Editing a nanobody against a DUF4258 domain-containing protein

The surface this nanobody covers combines a helical stretch, rich in polar and charged side chains, with strands that carry hydrophobic residues and are edged by acidic ones. It belongs to a DUF4258 domain-containing protein from a Candidatus Pacearchaeota archaeon. All structures and binding effects described here were computed, and none was measured.

Target sequence: MKIILTQHVKEQMEERGISEDEIINTIKYPENTRKIDELYYAQKKTAQGTIEVVYEKQSYIKVITVYPL

Starting nanobody: QVQLQESGGGLVQAGGSLRLSCAASGRTQIVDAMGWFRQAPGKEREFVAAIDTRDGSTYDADSVKGRFAISRDNAKNTVYLQMNSLKPEDTAVYYCAASFMAYRIYLETRYHYWGQGTQVTVSS

Here is the predicted structure of the unmutated complex.
Amino acid sequence: MKIILTQHVKEQMEERGISEDEIINTIKYPENTRKIDELYYAQKKTAQGTIEVVYEKQSYIKVITVYPL
Amino acid sequence: QVQLQESGGGLVQAGGSLRLSCAASGRTQIVDAMGWFRQAPGKEREFVAAIDTRDGSTYDADSVKGRFAISRDNAKNTVYLQMNSLKPEDTAVYYCAASFMAYRIYLETRYHYWGQGTQVTVSS
């Protein structure tokens, strides 16, 4: 399934030190996932700490925001 | 780890004005939107106004459009709600809230941190 990173999210990644690989791995192999309304909140521990990736799932995955916990 | 502190609530006559403030502290760098909600006795909490903290776009509920304005002091992580032409039906506890995303921020479930609320009472 295709994962889309908007320019806004790419700016967040740079500001927050979160890589594309970390986002993809969190979506594909989460340690925790919950759904609220239409959004999925996936969590995974990385070398730098736990991150949360928020995405909407349609025919593709649209990443809404990413942030460290 | 985001703390929100509201101030500026009180008693005001109908037709009057009031300005609420909400100061954010803690891990504010991950806050992408801030908003105001209100709850009158016996009613569900409802959206009032929100601001995208990155581009400054604002959103108002129809019931307050033209009377209330949300704004932000970027340097201080503080948002304001200017309330003009107040009516008795504006009487409620007003809550400040912060979200990690600026996406459909009229929805209460987008907000991760909430203040304790400040009472606004509009007398006739």
């Amino acid at each position: 399934m295709k994962i889309i990173l908007t320019q806004h999210v790419k700016e967040q990644m740079e500001e927050r030190g979160i890589s594309e690989d970390e986002i993809i791995n969190t979506i594909k192999y989460p340690e925790n996932t919950r759904k609220i309304d239409e959004l999925y909140y996936a969590q995974k521990k990385t070398a730098q700490g736990t991150i949360e990736v928020v995405y909407e799932k349609q025919s593709y995955i649209k990443v809404i925001t990413v942030y460290p916990l | 780890q985001v703390q929100l502190q509201e101030s500026g609530g009180g008693l005001v006559q109908a037709g009057g004005s009031l300005r609420l403030s909400c100061a954010a502290s803690g891990r504010t760098q991950i806050v992408d939107a801030m908003g105001w909600f209100r709850q009158a006795p016996g009613k569900e909490r409802e959206f009032v106004a929100a601001i995208d903290t990155r581009d400054g776009s604002t959103y108002d509920a129809d019931s307050v459009k033209g009377r209330f304005a949300i704004s932000r002091d970027n340097a201080k992580n503080t948002v304001y709600l200017q309330m003009n032409s107040l009516k008795p039906e504006d009487t409620a506890v007003y809550y400040c809230a912060a979200s990690f995303m600026a996406y459909r921020i009229y929805l209460e479930t987008r907000y991760h941190y909430w203040g304790q609320g400040t009472q606004v009472t509009v007398s006739s």

Residues are numbered sequentially along each chain, without an antibody numbering scheme. Each mutant was built on the best design so far, called the reference, and compared with it.

1. M101V changed the binder's Met101, in CDR3, which lay against the target's Leu39, Tyr41, Val54, Ile64 and Thr65. Predicted affinity rose, and this mutant became the reference. Valine touched only target Val54 and Thr65, and binder Phe100 lost a backbone hydrogen bond to Thr65. These losses do not explain the gain, though a compact, branched side chain may settle here more easily than flexible methionine.

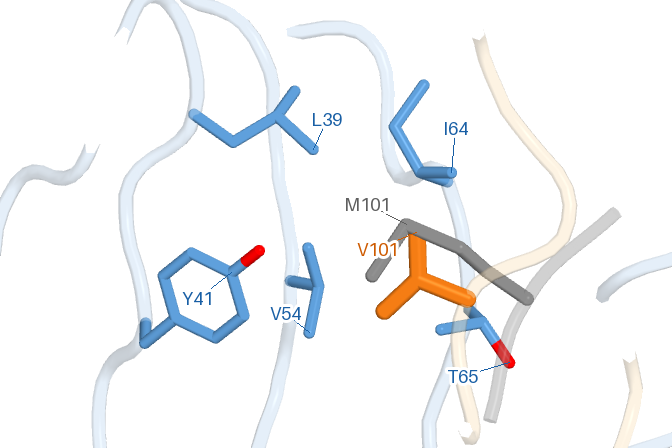
M101V beside target Leu39, Tyr41, Val54, Ile64 and Thr65, with the old side chain in gray, the new one in orange and target residues in blue. Only one of the repeated predictions is pictured each time, with dashes for its possible hydrogen bonds; a bond that most other predictions lack is treated as absent in the text.

2. L107K replaced a CDR3 leucine that only grazed the target's Asp37 and Glu38. The edit was predicted to be beneficial and was kept. Lysine hardly reached those residues either, but a positive charge probably suits their acidic surroundings better than a hydrocarbon does.

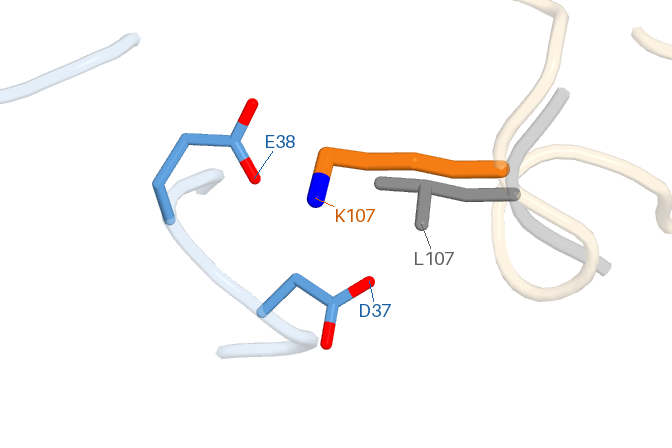
L107K near target Asp37 and Glu38.

3. R110W altered the binder's Arg110, in CDR3, which formed salt bridges with target Asp37 and Glu38 and rested on Leu39. Computed binding went down sharply, and the edit was discarded. No reliable bound arrangement emerged, so tryptophan's contacts are unknown. Losing the charge that paired with this acidic loop is a plausible cause.

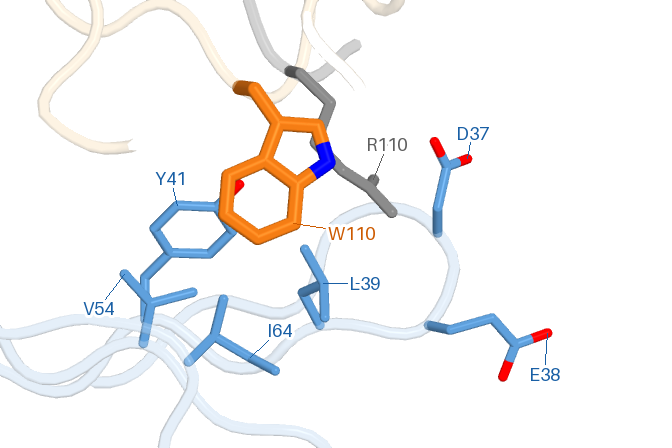
R110W with target Asp37, Glu38, Leu39 and nearby residues.

4. R110M put methionine in place of the same arginine, the partner of target Asp37, Glu38 and Leu39. Predicted affinity was far lower, so arginine stayed. The binder's placement was again uncertain. Methionine is long and flexible like arginine, which suggests that shape cannot stand in for the polar tip.

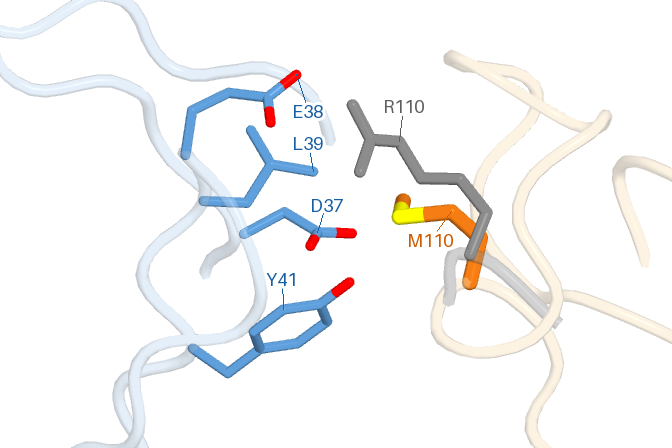
R110M with target Asp37, Glu38, Leu39 and Tyr41.

5. Y103H exchanged the CDR3 tyrosine that packed against target Leu39, Glu56 and Ile64 and hydrogen-bonded to Glu56. Predicted binding was reduced, and the reference stood. Histidine retained the two hydrophobic contacts but lost Glu56, probably because it is too short to reach where the tyrosine hydroxyl did.

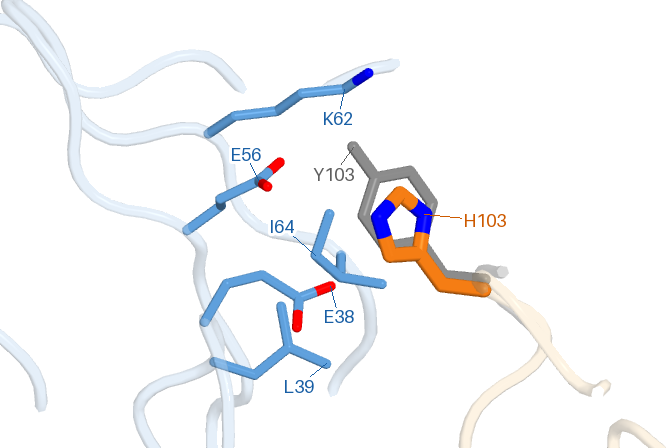
Y103H among target Leu39, Glu56 and Ile64.

6. I30L swapped a CDR1 isoleucine, which leaned on the target's Arg16, for its isomer. Computed binding went up, and the edit joined M101V and L107K in the reference. Leucine also leaned on Arg16, while binder Asp32 lost its salt bridge to that residue. The contacts offer no clear reason for the gain.

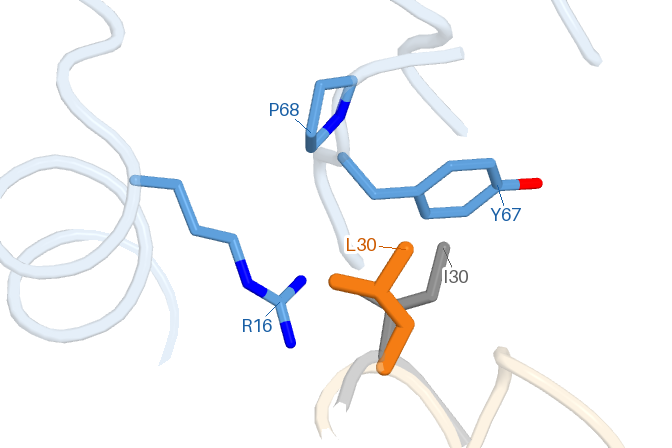
I30L beside target Arg16, Tyr67 and Pro68.

7. K107P changed the CDR3 lysine at the fringe of target Asp37 and Glu38. The edit was predicted to be strongly deleterious and was dropped. Proline just brushed Asp37, and binder Tyr103 stopped packing on target Glu56, although binder Asp32 regained its salt bridge with target Arg16. Besides removing the charge, proline restricts the backbone and may have distorted CDR3.

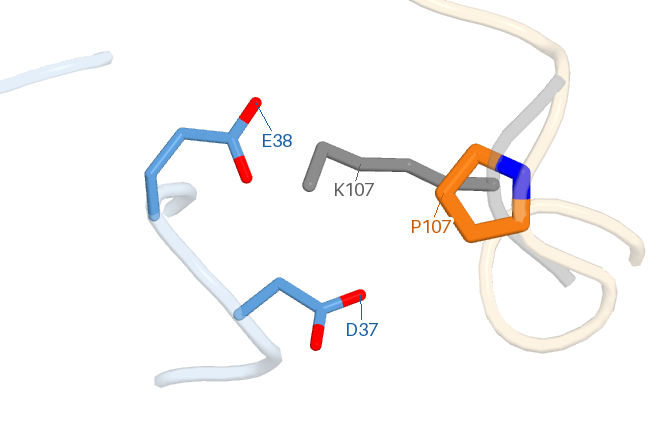
K107P near target Asp37 and Glu38.

8. F100S substituted serine for the CDR3 phenylalanine lying against the target's Tyr67. Predicted affinity fell, so phenylalanine was retained. Serine still touched Tyr67, but a small polar group presumably covers much less of that ring than an aromatic partner can.

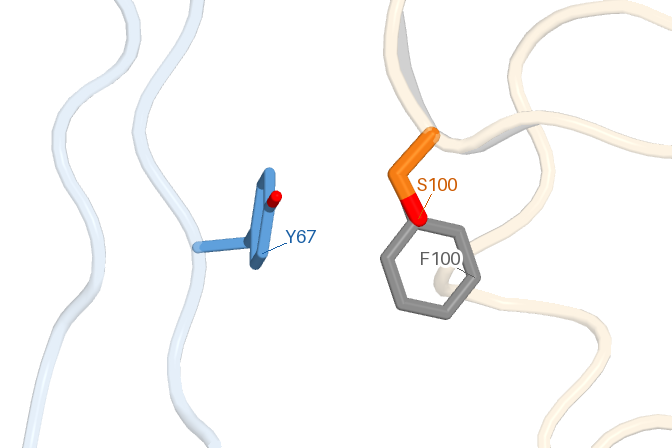
F100S next to target Tyr67.

9. R54S shortened the binder's Arg54, in CDR2, which in the reference packed on target His8, formed a salt bridge with Glu15 and sat near the like-charged Arg16. Predicted binding was essentially unchanged, and the edit was not adopted. Serine made only a glancing contact with His8. Losing an attraction and a repulsion together may have left little net effect.

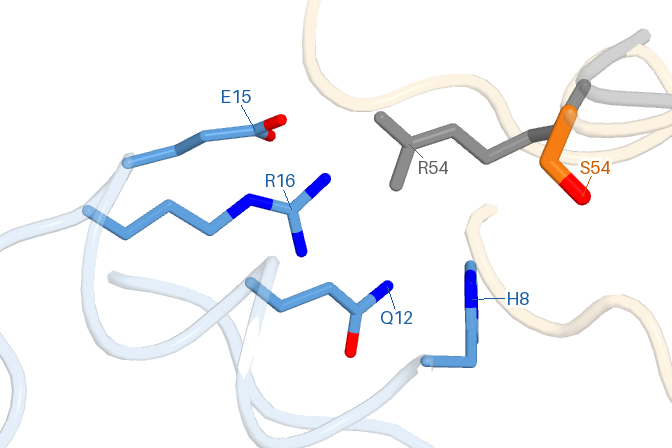
R54S facing target His8, Gln12, Glu15 and Arg16.

10. R54L placed a hydrophobic side chain at the same position, where arginine met target His8 and Glu15 close to Arg16. The edit was predicted to be neutral, leaving the reference as it was. Leucine preserved the packing on His8 yet fared like serine, so that contact seems to contribute little.

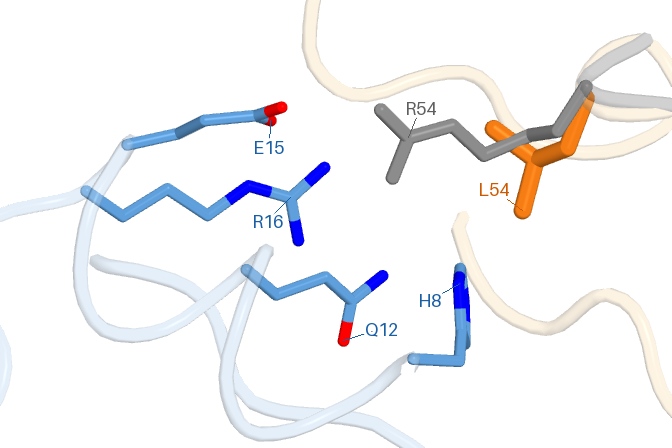
R54L facing target His8, Gln12, Glu15 and Arg16.

11. R27Y replaced the CDR1 arginine that donated a hydrogen bond to the backbone of target Pro68. Predicted affinity was lower, and the mutant was set aside. Tyrosine found no lasting contact with the target. Arginine's reach and flexibility probably let it meet a backbone carbonyl that the stiffer ring could not.

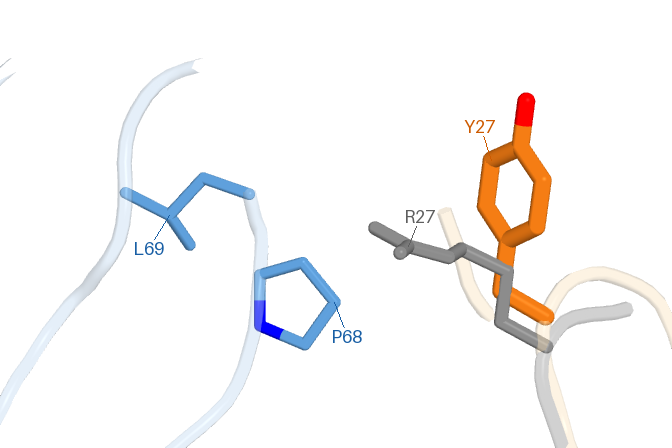
R27Y near target Pro68 and Leu69.

12. D32P changed the binder's Asp32, in CDR1, which hydrogen-bonded to the target's Gln12. Predicted affinity fell steeply, so aspartate remained. Proline had no stable partner on the target, and binder Tyr103 no longer packed on target Glu56. The missing hydrogen bond and a constrained backbone could both have contributed.

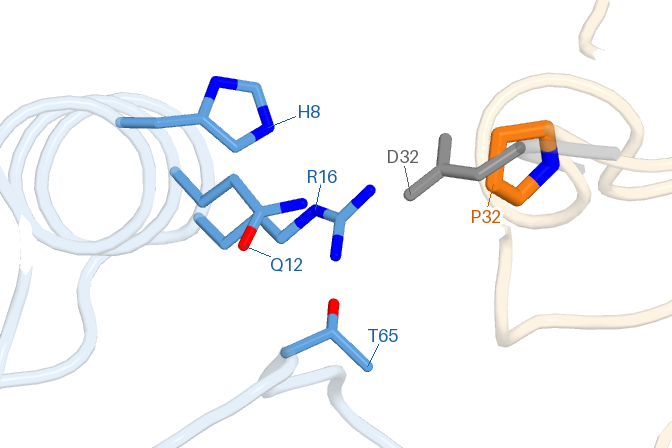
D32P with target His8, Gln12, Arg16 and Thr65.

13. R110Y edited the CDR3 arginine that, in the current reference, formed a salt bridge with target Glu38 and packed on Leu39. Computed binding went down, and the edit was not kept. Tyrosine lay against target Asp37 and Leu39 and hydrogen-bonded to Glu38's side chain and backbone. Other contacts shifted: binder Lys107 gained a salt bridge to Glu38, for example, while binder Arg104 lost one to target Glu56. Polar bonding may explain why tyrosine cost less than tryptophan or methionine, though it apparently could not replace the charge.

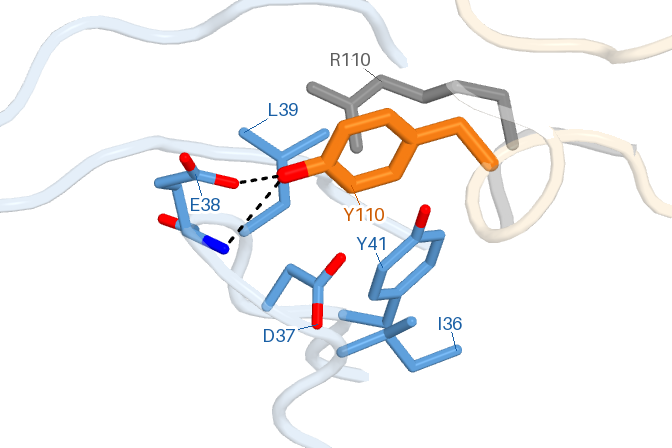
R110Y with target Ile36, Asp37, Glu38 and Leu39.

14. Y103R introduced a positive charge in place of the CDR3 tyrosine that touched target Leu39, Glu56 and Ile64. Predicted binding was greatly reduced, and tyrosine stayed. Arginine formed a salt bridge with Glu56 and kept Ile64, but it lost Leu39 and came close to the target's positive Lys62. That repulsion and the missing ring likely outweighed the new ion pair.

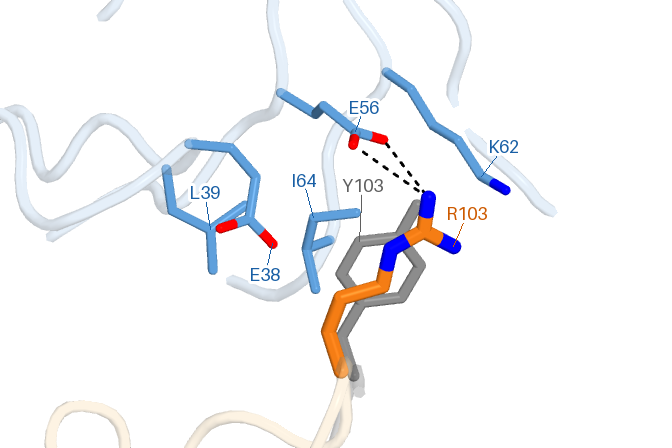
Y103R among target Leu39, Glu56, Lys62 and Ile64.

15. V101L enlarged the binder's Val101, which in the reference rested on the target's Val54. The edit was predicted to be deleterious and was discarded. Leucine touched target Ile64 and Thr65 instead, and binder Leu30 picked up a contact with target Tyr67. Since methionine also trailed valine, this site appears to prefer a compact side chain.

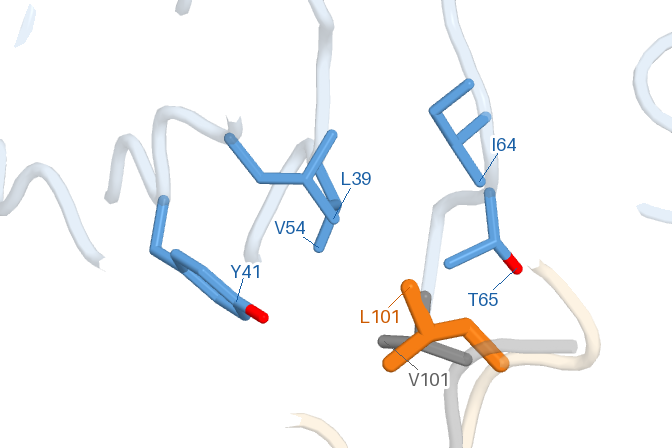
V101L beside target Val54, Ile64 and Thr65.

16. R54K exchanged one positive residue for another in CDR2, where arginine contacted target His8 and Glu15 near Arg16. Predicted affinity stayed about level, and the reference was retained. Lysine held no persistent target contact, while binder Asp32 recovered its salt bridge with Arg16. The ion pair with Glu15 again looked dispensable.

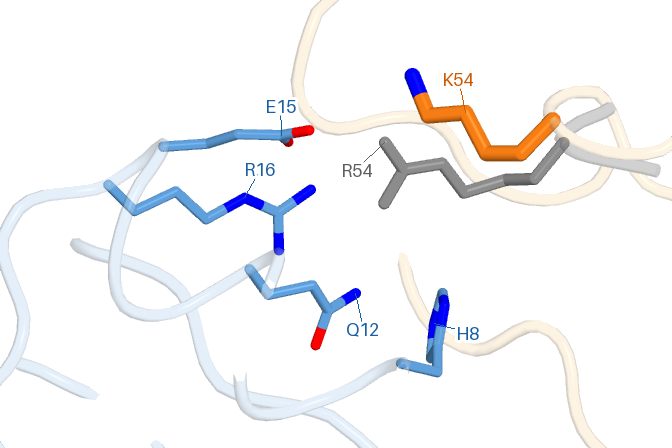
R54K facing target His8, Gln12, Glu15 and Arg16.

17. R27S put a small polar residue in place of the CDR1 arginine bonded to the backbone of target Pro68. Predicted affinity fell, and the edit was left out. Like tyrosine, serine did not settle against the target, which supports the idea that this hydrogen bond needs a long, flexible donor.

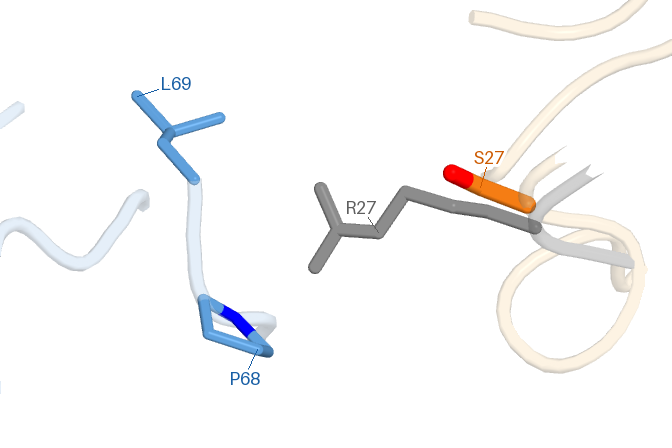
R27S near target Pro68 and Leu69.

18. R54N gave the binder a neutral amide where Arg54 lay by target His8, Glu15 and Arg16. Computed binding hardly moved, so arginine was kept. Asparagine only skimmed His8. With small, hydrophobic, charged and amide replacements all faring alike, this position seems to carry little of the interface.

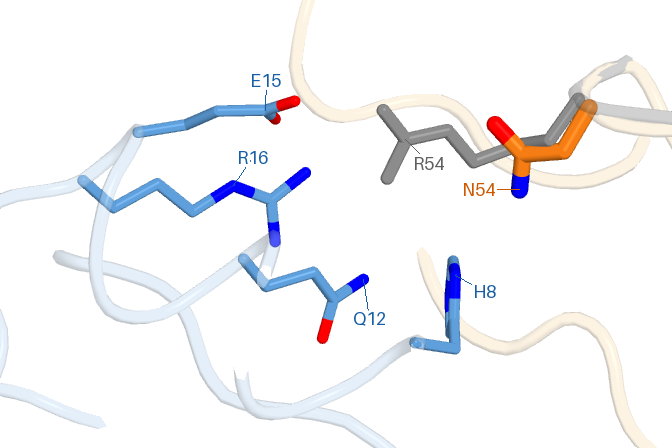
R54N facing target His8, Gln12, Glu15 and Arg16.

The best design overall was M101V/L107K/I30L. Its predicted affinity was far higher than that of the starting nanobody, and its interface was modelled with confidence.

Final nanobody: QVQLQESGGGLVQAGGSLRLSCAASGRTQLVDAMGWFRQAPGKEREFVAAIDTRDGSTYDADSVKGRFAISRDNAKNTVYLQMNSLKPEDTAVYYCAASFVAYRIYKETRYHYWGQGTQVTVSS

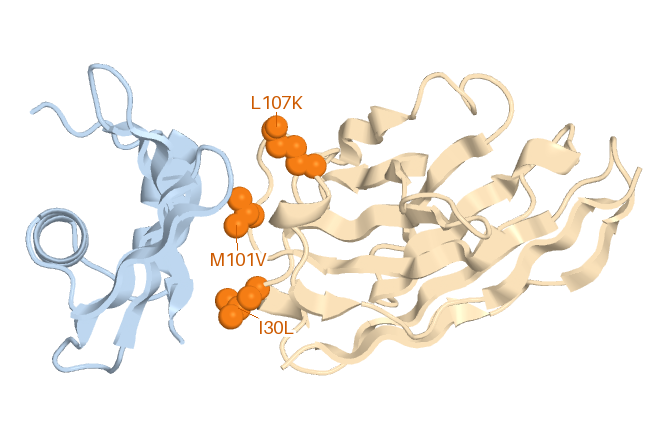
The whole final complex, with the target in pale blue, the binder in pale orange and the side chains that differ from the start as orange spheres.

Against this target, the predictions favor a CDR3 that pairs positive charge with well-fitted packing. At the target's acidic Asp37 and Glu38, they favor arginine at binder position 110 and lysine at 107. On the strands, they favor compact Val101 against target Val54, Phe100 against target Tyr67, and Tyr103 spanning target Leu39, Ile64 and Glu56. Binder Arg104 and Thr109 also contacted the acidic residues but were never varied. In CDR1, the preferred residues are Arg27 for the backbone of target Pro68, Leu30 against target Arg16 and Asp32 for target Gln12, whereas binder position 54 tolerated everything tried. The predictions argue against uncharged residues at 110, proline at 32 or 107, larger side chains at 101, serine at 100, tyrosine or serine at 27, and either a shorter ring or a positive charge at 103.